A binder for this site on the DUF551 domain-containing protein from Enterobacterales faced a mixed chemical problem. Aliphatic and aromatic side chains, spread over strands and loops, lay alongside hydroxyl groups and an aspartate. Covering nonpolar surface is generally favorable, but burying a polar group strips away its water, a cost that new hydrogen bonds or charge pairing must repay. A series of nanobody variants was compared against this surface. Every structure and outcome described here was a computed prediction, with no affinity measurement behind it.

The target sequence was: MNWTSVKFKMPETTKMISWFIVNTAKGVGVTTYSPLDGFSTTVFIDNSEYHGVEVTHWIPIPPPPAE

The starting nanobody was: EVQLVESGGGLVKPGGSLRLSCAASGFTFSDYRMAWFRQAPGKEREFVSAINGRGNTLYADSVKGRFTISRDNAKNSLYLQMNSLRAEDTAVYYCAAGKLTPYGFEWDYWGQGTLVTVSS

Computed backbone of the complex, before any changes:
């Protein structure tokens, strides 16, 4: 499982909205990405919602396990 | 009351051009992402193009190079310039407005649609 820096590349997706695991100065969390707007600056970490937060790195959310 | 009213649809021959307009009222236009969708008879509504408040644009592959989305925030208006029209572009075209939220992206408001028919 490898982090991708936003300075190296952004996610490549055809979906208008996708969720990603993200690294931030506030910790590791999840947020949304749009090819129109980039990463949301609202990030969900544990039980908390952080605003005005920049994403530095991302990992794709894996698909659910097979049964 | 939020309103999105599309206009500019009509009958055009293949290879022709049309310009669609969408007049918006009842919300802060510059805060919203705007989009065009279309729906052909018997098909699901499909994404055509979107533009954010800063002018960044996104296009479906089927319309790239032929359609141009634009907006005028001073006039609360969204536009779609459609060139090199083809029969498969025949559809009702809808204007939509939405905001990105931390939980996702929703198209909150929709117009009634304007019919574009491309036919010989």
């Amino acid at each position: 499982m490898n982090w991708t820096s936003v300075k190296f590349k952004m996610p490549e997706t055809t979906k208008m909205i996708s969720w990603f695991i993200v690294n931030t100065a506030k910790g590791v969390g999840v947020t949304t990405y749009s090819p129109l707007d980039g990463f949301s600056t609202t990030v969900f970490i544990d039980n908390s919602e952080y605003h005005g937060v920049e994403v530095t790195h991302w990992i794709p959310i894996p698909p659910p396990p097979a049964e | 009351e939020v309103q999105l009213v599309e206009s500019g649809g009509g009958l055009v021959k293949p290879g022709g051009s049309l310009r669609l307009s969408c007049a918006a009222s009842g919300f802060t236009f510059s805060d919203y992402r705007m989009a065009w969708f279309r729906q052909a008879p018997g098909k699901e509504r499909e994404f055509v193009s979107a533009i954010n408040g800063r002018g960044n644009t996104l296009y479906a592959d089927s319309v790239k190079g032929r359609f141009t989305i634009s907006r005028d925030n001073a006039k609360n208006s969204l536009y779609l310039q459609m060139n090199s029209l083809r029969a498969e572009d025949t559809a009702v075209y809808y204007c939509a407005a939405g905001k990105l939220t931390p939980y996702g992206f929703e198209w909150d408001y929709w117009g009634q649609g304007t019919l574009v028919t491309v036919s010989s």

Residues were numbered sequentially along each chain, not by an antibody convention. Each trial was made from, and compared with, the working design, meaning the best variant up to that point.

The first trial changed proline 102 to glutamine in the binder's CDR3 loop, where the proline ring rested against the target's Thr42 and Phe44. The swap was predicted to be neutral and was not kept. The glutamine could not be placed reliably, so it was unclear how a flexible amide stood in for the ring.

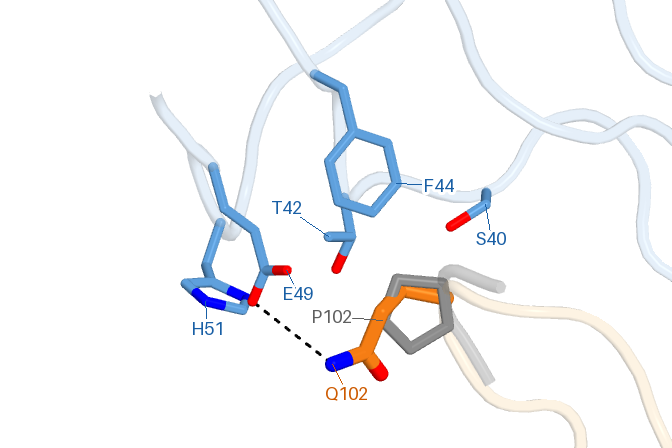
Proline 102 to glutamine, with the old side chain in gray, the new one in orange and target residues, including Thr42 and Phe44, in blue. Here and below, any dashes link polar atoms that lie close in one sampled model; some don't hold up in repeat predictions, and the text doesn't count them.

The same contact with target Thr42 and Phe44 was altered by changing proline 102 to serine. This variant scored about level with the starting design, which stayed in place. Its pose was also uncertain, but the tolerance of two different polar residues suggested that the proline ring was not essential in this background.

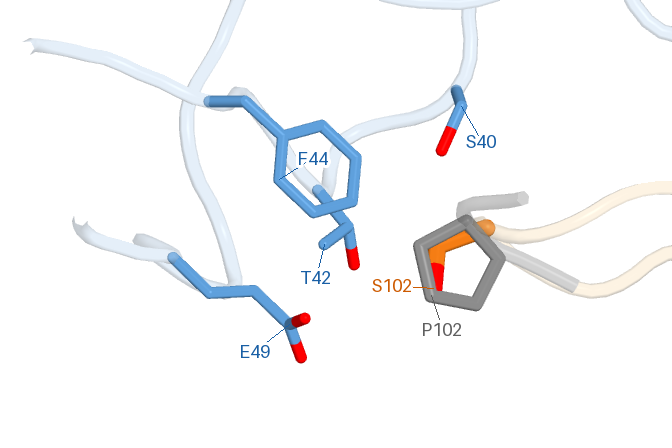
Proline 102 to serine, beside target Ser40, Thr42 and Phe44.

Nearby in CDR3, leucine 100 to threonine replaced a side chain that only grazed the target's Ile17 and Asp37. Predicted binding was essentially unchanged, and leucine was retained. The threonine formed a hydrogen bond to Asp37, and binder Ala50 came against target Leu36. The new bond may have done little more than repay the cost of removing water from its partners.

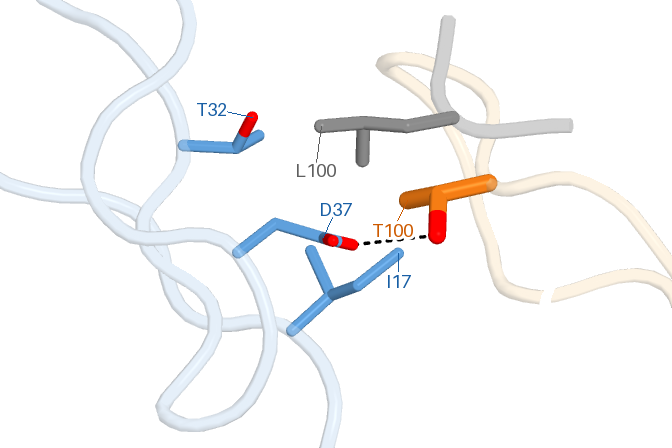
Leucine 100 to threonine, with target Ile17, Thr32 and Asp37.

Glycine 104 to serine added a small side chain at a CDR3 position in marginal contact with target Ile17. The swap was predicted to be beneficial and entered the working design. Serine itself still only brushed Ile17, but the binder's Leu100 now lay against target Asp37, and the backbone of its Pro102 hydrogen-bonded to target Thr32. Framework Phe47 lost contact with target Met16. Since serine allows fewer backbone conformations than glycine, it may have helped by settling the loop.

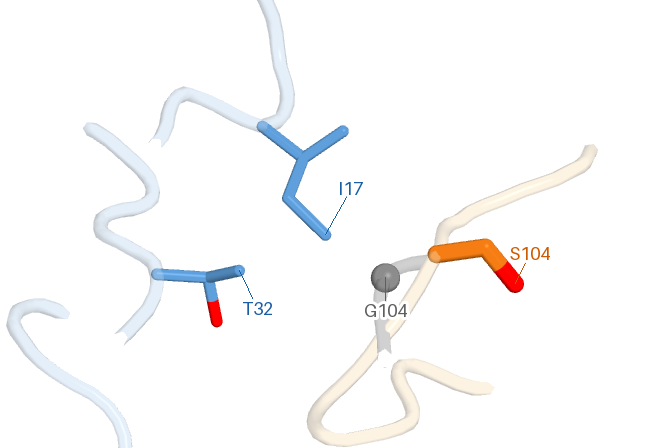
Glycine 104 to serine, near target Ile17 and Thr32.

The next trial combined asparagine 52 to leucine with phenylalanine 105 to asparagine. In CDR2, Asn52 had rested on target Leu36 and hydrogen-bonded to its backbone and to Asp37; in CDR3, Phe105 had covered target Met16 and Ile17. The pair scored far below the working design and was discarded. No dependable pose emerged. Either the removal of a polar partner or the loss of nonpolar cover could have been responsible, and this trial could not separate them.

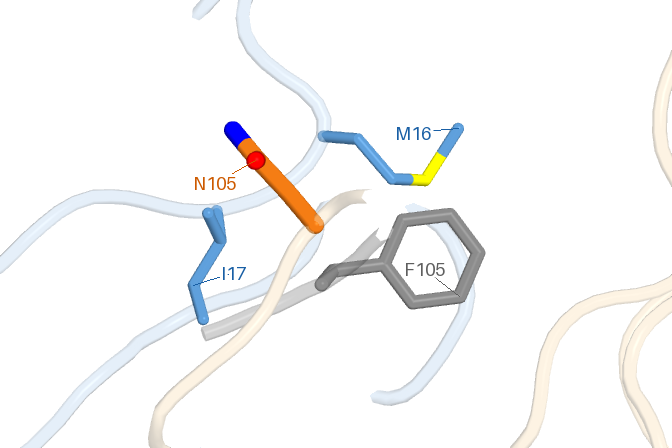
Phenylalanine 105 to asparagine, overlaid on the earlier design's pose beside target Met16 and Ile17.

Phenylalanine 105 to asparagine was also paired with proline 102 to isoleucine. Here the ring covering target Met16 and Ile17 was replaced together with a proline that touched target Thr42 and bonded through its backbone to Thr32. The variant was expected to be a weaker binder and was set aside. Its contacts could not be assigned with confidence. The earlier tolerance at position 102 pointed toward the loss of Phe105 as the cause, although isoleucine was not tested alone.

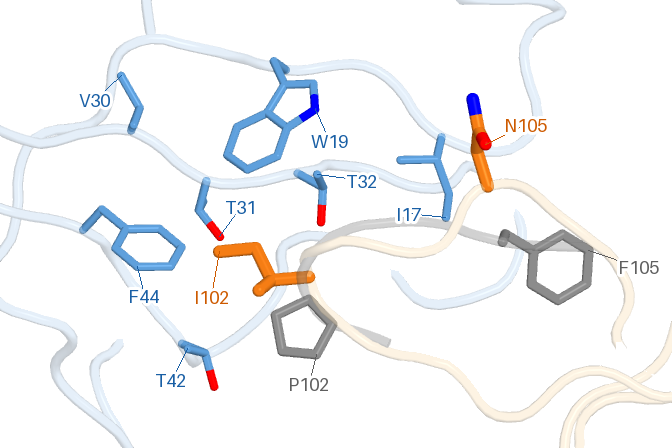
Proline 102 to isoleucine and phenylalanine 105 to asparagine, with target Ile17, Trp19, Thr32, Thr42 and Phe44.

In CDR2, alanine 50 to phenylalanine enlarged a methyl group that by then sat against target Leu36. This swap was predicted to be strongly deleterious, so alanine stayed. The complex could not be modelled convincingly; a plausible reading was that the ring found no room where a methyl group already reached the target.

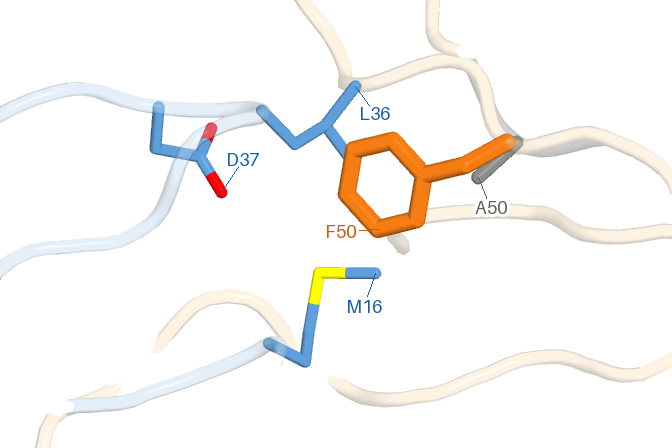
Alanine 50 to phenylalanine, superimposed on the earlier design's pose with target Met16, Leu36 and Asp37.

Leucine 58 to arginine and phenylalanine 105 to histidine were then made together. The CDR2 leucine had leaned on target Pro35, and the phenylalanine on target Met16 and Ile17. The result was far inferior by the score, and neither swap was kept. There was no trustworthy pose to inspect. Both swaps put polar groups where nonpolar ones had met the target, a likely mismatch, but the arginine's share remained unknown.

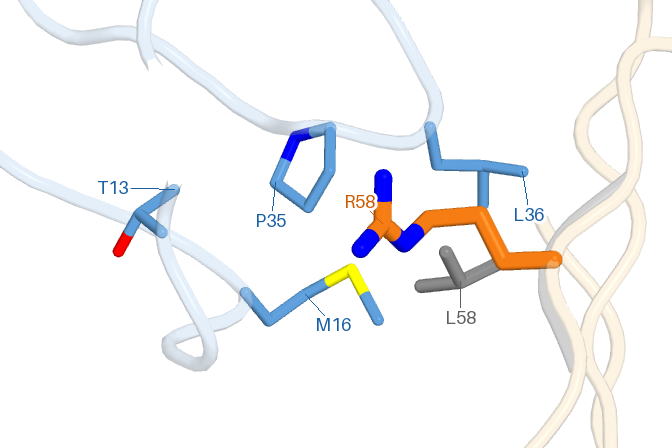
Leucine 58 to arginine, overlaid on the earlier design's pose near target Met16, Pro35 and Leu36.

Arginine 33 to lysine altered a CDR1 residue that lay against target Leu36 and formed a salt bridge with Asp37. The variant was predicted to bind worse and was dropped. Lysine preserved both interactions, while binder Phe47 regained target Met16 and binder Leu100 drew away from Asp37. Positive charge alone therefore seemed insufficient, perhaps because arginine's flat guanidinium group offers a broader surface and more widely spaced hydrogen-bond donors.

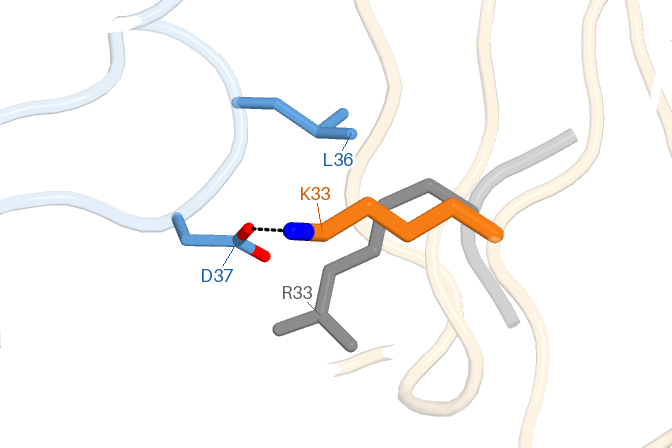
Arginine 33 to lysine, beside target Leu36 and Asp37.

Asparagine 52 to leucine was next made alone, replacing the amide that bonded to target Asp37 and the backbone of Leu36. It scored far below the working design and was not adopted. Although no reliable pose was obtained, leucine is close to asparagine in size and its side chain cannot form hydrogen bonds, which implicated the lost polar contacts.

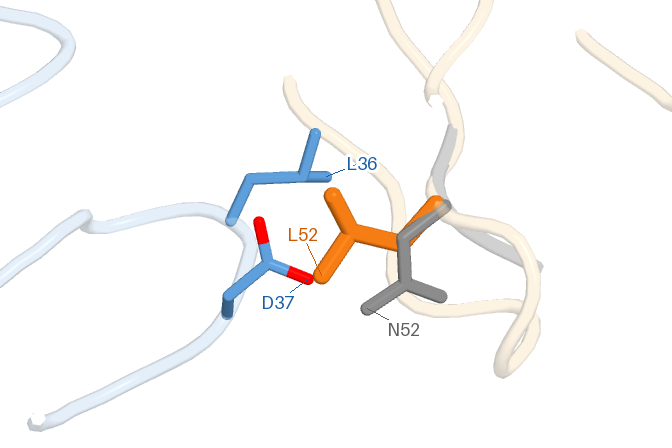
Asparagine 52 to leucine, placed on the earlier design's pose with target Leu36 and Asp37.

Another single swap, phenylalanine 105 to histidine, exchanged the ring lying over target Met16 and Ile17. A much weaker binder was predicted, and phenylalanine was retained. The histidine's placement was uncertain. Its ring is aromatic but smaller and far more polar, so these two target side chains probably needed a hydrophobic partner.

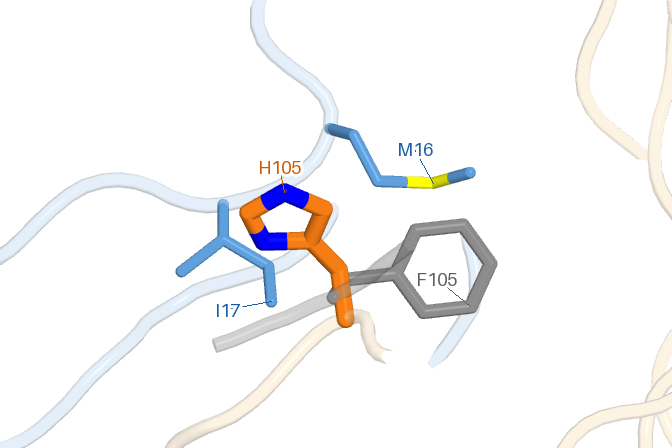
Phenylalanine 105 to histidine, with target Met16 and Ile17.

Within CDR3, leucine 100 to arginine was combined with tyrosine 103 to leucine. Leu100 had rested against target Asp37, while Tyr103 had touched target Phe44 and hydrogen-bonded to Glu49. The variant was superior by the score, and both swaps were carried forward. Arg100 kept the contact with Asp37, added a salt bridge to it, and hydrogen-bonded to the target's Thr32 side chain and the backbone of Thr32 and Gly38. Leu103 gave up the bond to Glu49 but met both Trp19 and Phe44 of the target. Arginine appeared well matched to the acidic, polar patch and leucine to the aromatic one, though neither could be credited separately.

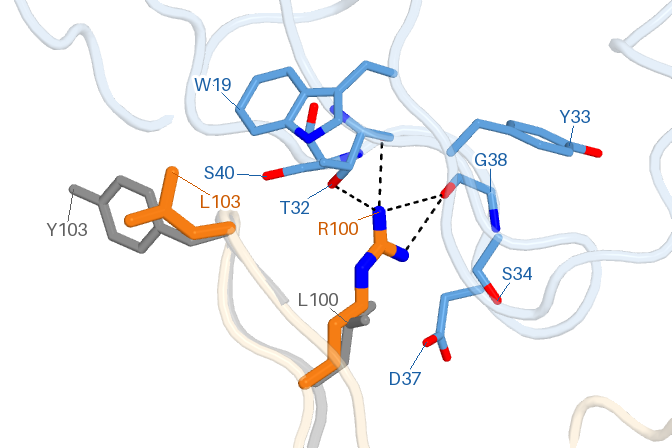
Leucine 100 to arginine and tyrosine 103 to leucine, with target Trp19, Thr32, Asp37 and Gly38.

Leucine 103 to threonine then shortened the side chain facing target Trp19 and Phe44. This variant was predicted to bind better and became the working design. Threonine touched the same two rings, and binder Pro102 lost a contact with Phe44. These contacts did not explain the gain, although a compact, beta-branched residue may have suited the loop's shape.

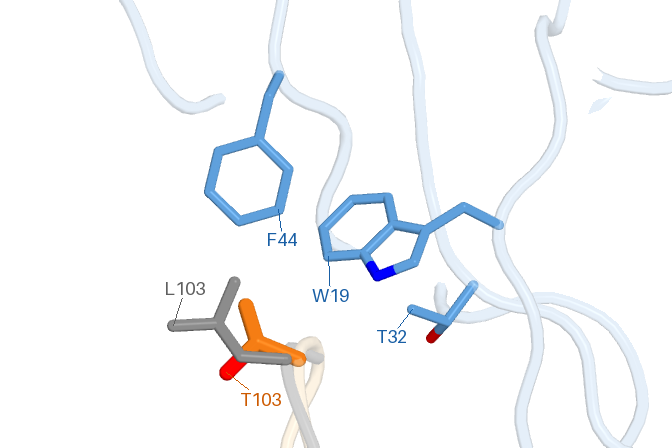
Leucine 103 to threonine, among target Trp19, Thr32 and Phe44.

Back in CDR1, arginine 33 to tyrosine replaced the residue that touched target Leu36 and paired with the charge of Asp37. The predicted effect was neutral, and arginine remained. Tyrosine lay against target Met16, Leu36 and Asp37 and hydrogen-bonded to Ser34 and Asp37. Around it, binder Arg54 gained a salt bridge to Asp37, while Arg100 lost its bridge and packing there and met Ser34 instead. Binder Asn56 bonded to the backbone of Leu36, and Ala50 lost touch with that residue. Gains and losses apparently cancelled. Taken with the lysine result, this suggested that a broad, planar, hydrogen-bonding group mattered more at position 33 than charge.

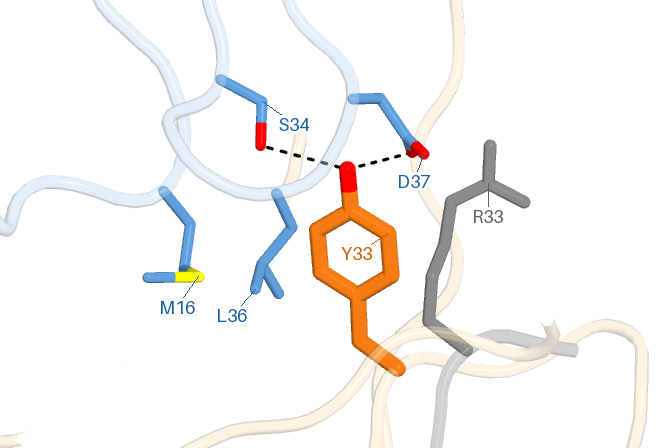
Arginine 33 to tyrosine, with target Met16, Ser34, Leu36 and Asp37.

Asparagine 52 to valine put a small branched residue in place of the amide bonded to target Asp37 and the Leu36 backbone. The variant was expected to be a far weaker binder and was rejected. Valine still touched Leu36 but made neither hydrogen bond, and binder Arg33 lost its contact with Leu36. The binder's Phe47 and Leu58 reached target Met16, and its Asn56 bonded to the Leu36 backbone, evidently without compensating. As with leucine, the likeliest cause was the missing amide.

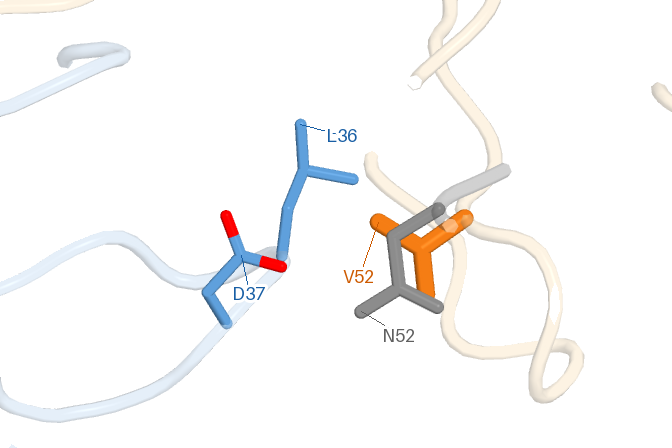
Asparagine 52 to valine, beside target Leu36 and Asp37.

Further along CDR2, asparagine 56 to isoleucine changed a residue that scarcely reached target Leu36. The swap was predicted to be deleterious and was not kept. Isoleucine did pack against Leu36, so the contacts offered no clear explanation; added nonpolar contact was not in itself a predictor of better binding.

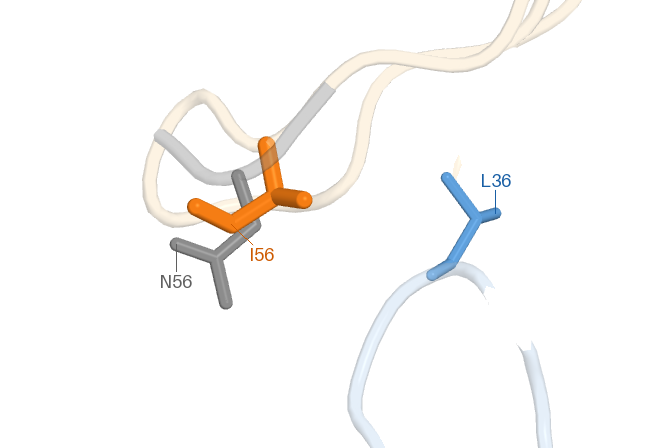
Asparagine 56 to isoleucine, next to target Leu36.

Threonine 103 to tryptophan placed a large ring system where the threonine had met target Trp19 and Phe44. It scored below the working design, which kept its threonine. The tryptophan contacted Trp19 but no longer Phe44, while binder Leu58 gained contact with target Met16. Because threonine had also outscored leucine, this position seemed to favor a compact residue able to touch both target rings.

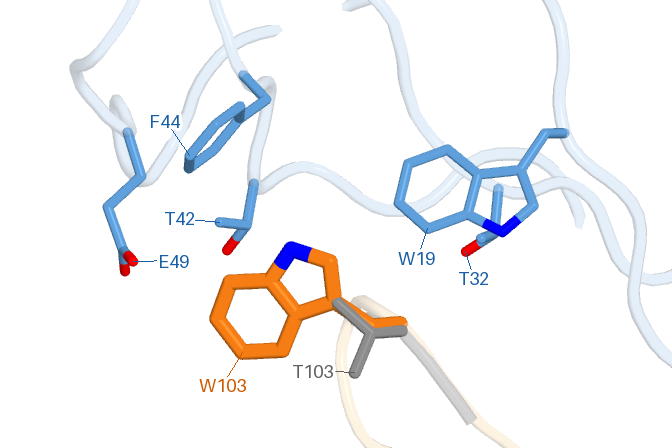
Threonine 103 to tryptophan, with target Trp19, Thr32, Thr42 and Phe44.

The best design overall thus differed from the start by leucine 100 to arginine, tyrosine 103 to threonine and glycine 104 to serine, all in CDR3. It scored far above the starting nanobody, and its interface was predicted with moderate confidence.

Its sequence was: EVQLVESGGGLVKPGGSLRLSCAASGFTFSDYRMAWFRQAPGKEREFVSAINGRGNTLYADSVKGRFTISRDNAKNSLYLQMNSLRAEDTAVYYCAAGKRTPTSFEWDYWGQGTLVTVSS

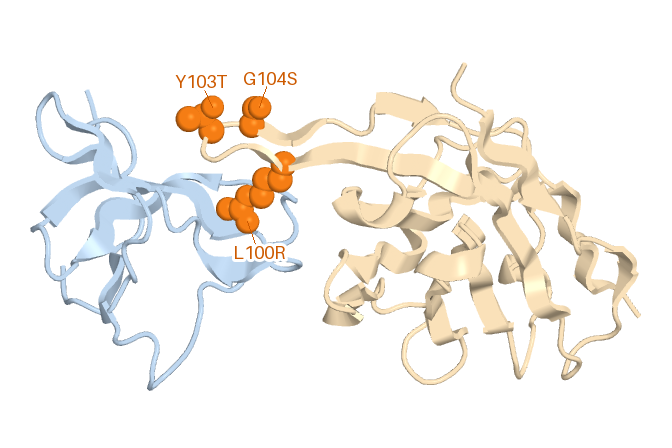
The whole final complex, with the target in pale blue, the binder in pale orange and the side chains that differ from the start as orange spheres.

Taken together, the predictions favored a binder that surrounded target Asp37 and the nearby backbone with polar partners. On the binder, this meant asparagine at 52, arginine or tyrosine at 33, and arginine at 100, although the last was introduced only alongside another swap. The favored nonpolar contacts were binder Phe105 over target Met16 and Ile17, a small Ala50 against target Leu36 and, on less direct evidence, Leu58 on target Pro35. In CDR3, a compact threonine was preferred at 103, facing target Trp19 and Phe44, and serine was preferred to glycine at 104, while position 102 tolerated polar replacements in the starting design. The predictions disfavored aliphatic residues at 52, polar residues at 105, bulky rings at 50 or 103, lysine at 33 and isoleucine at 56.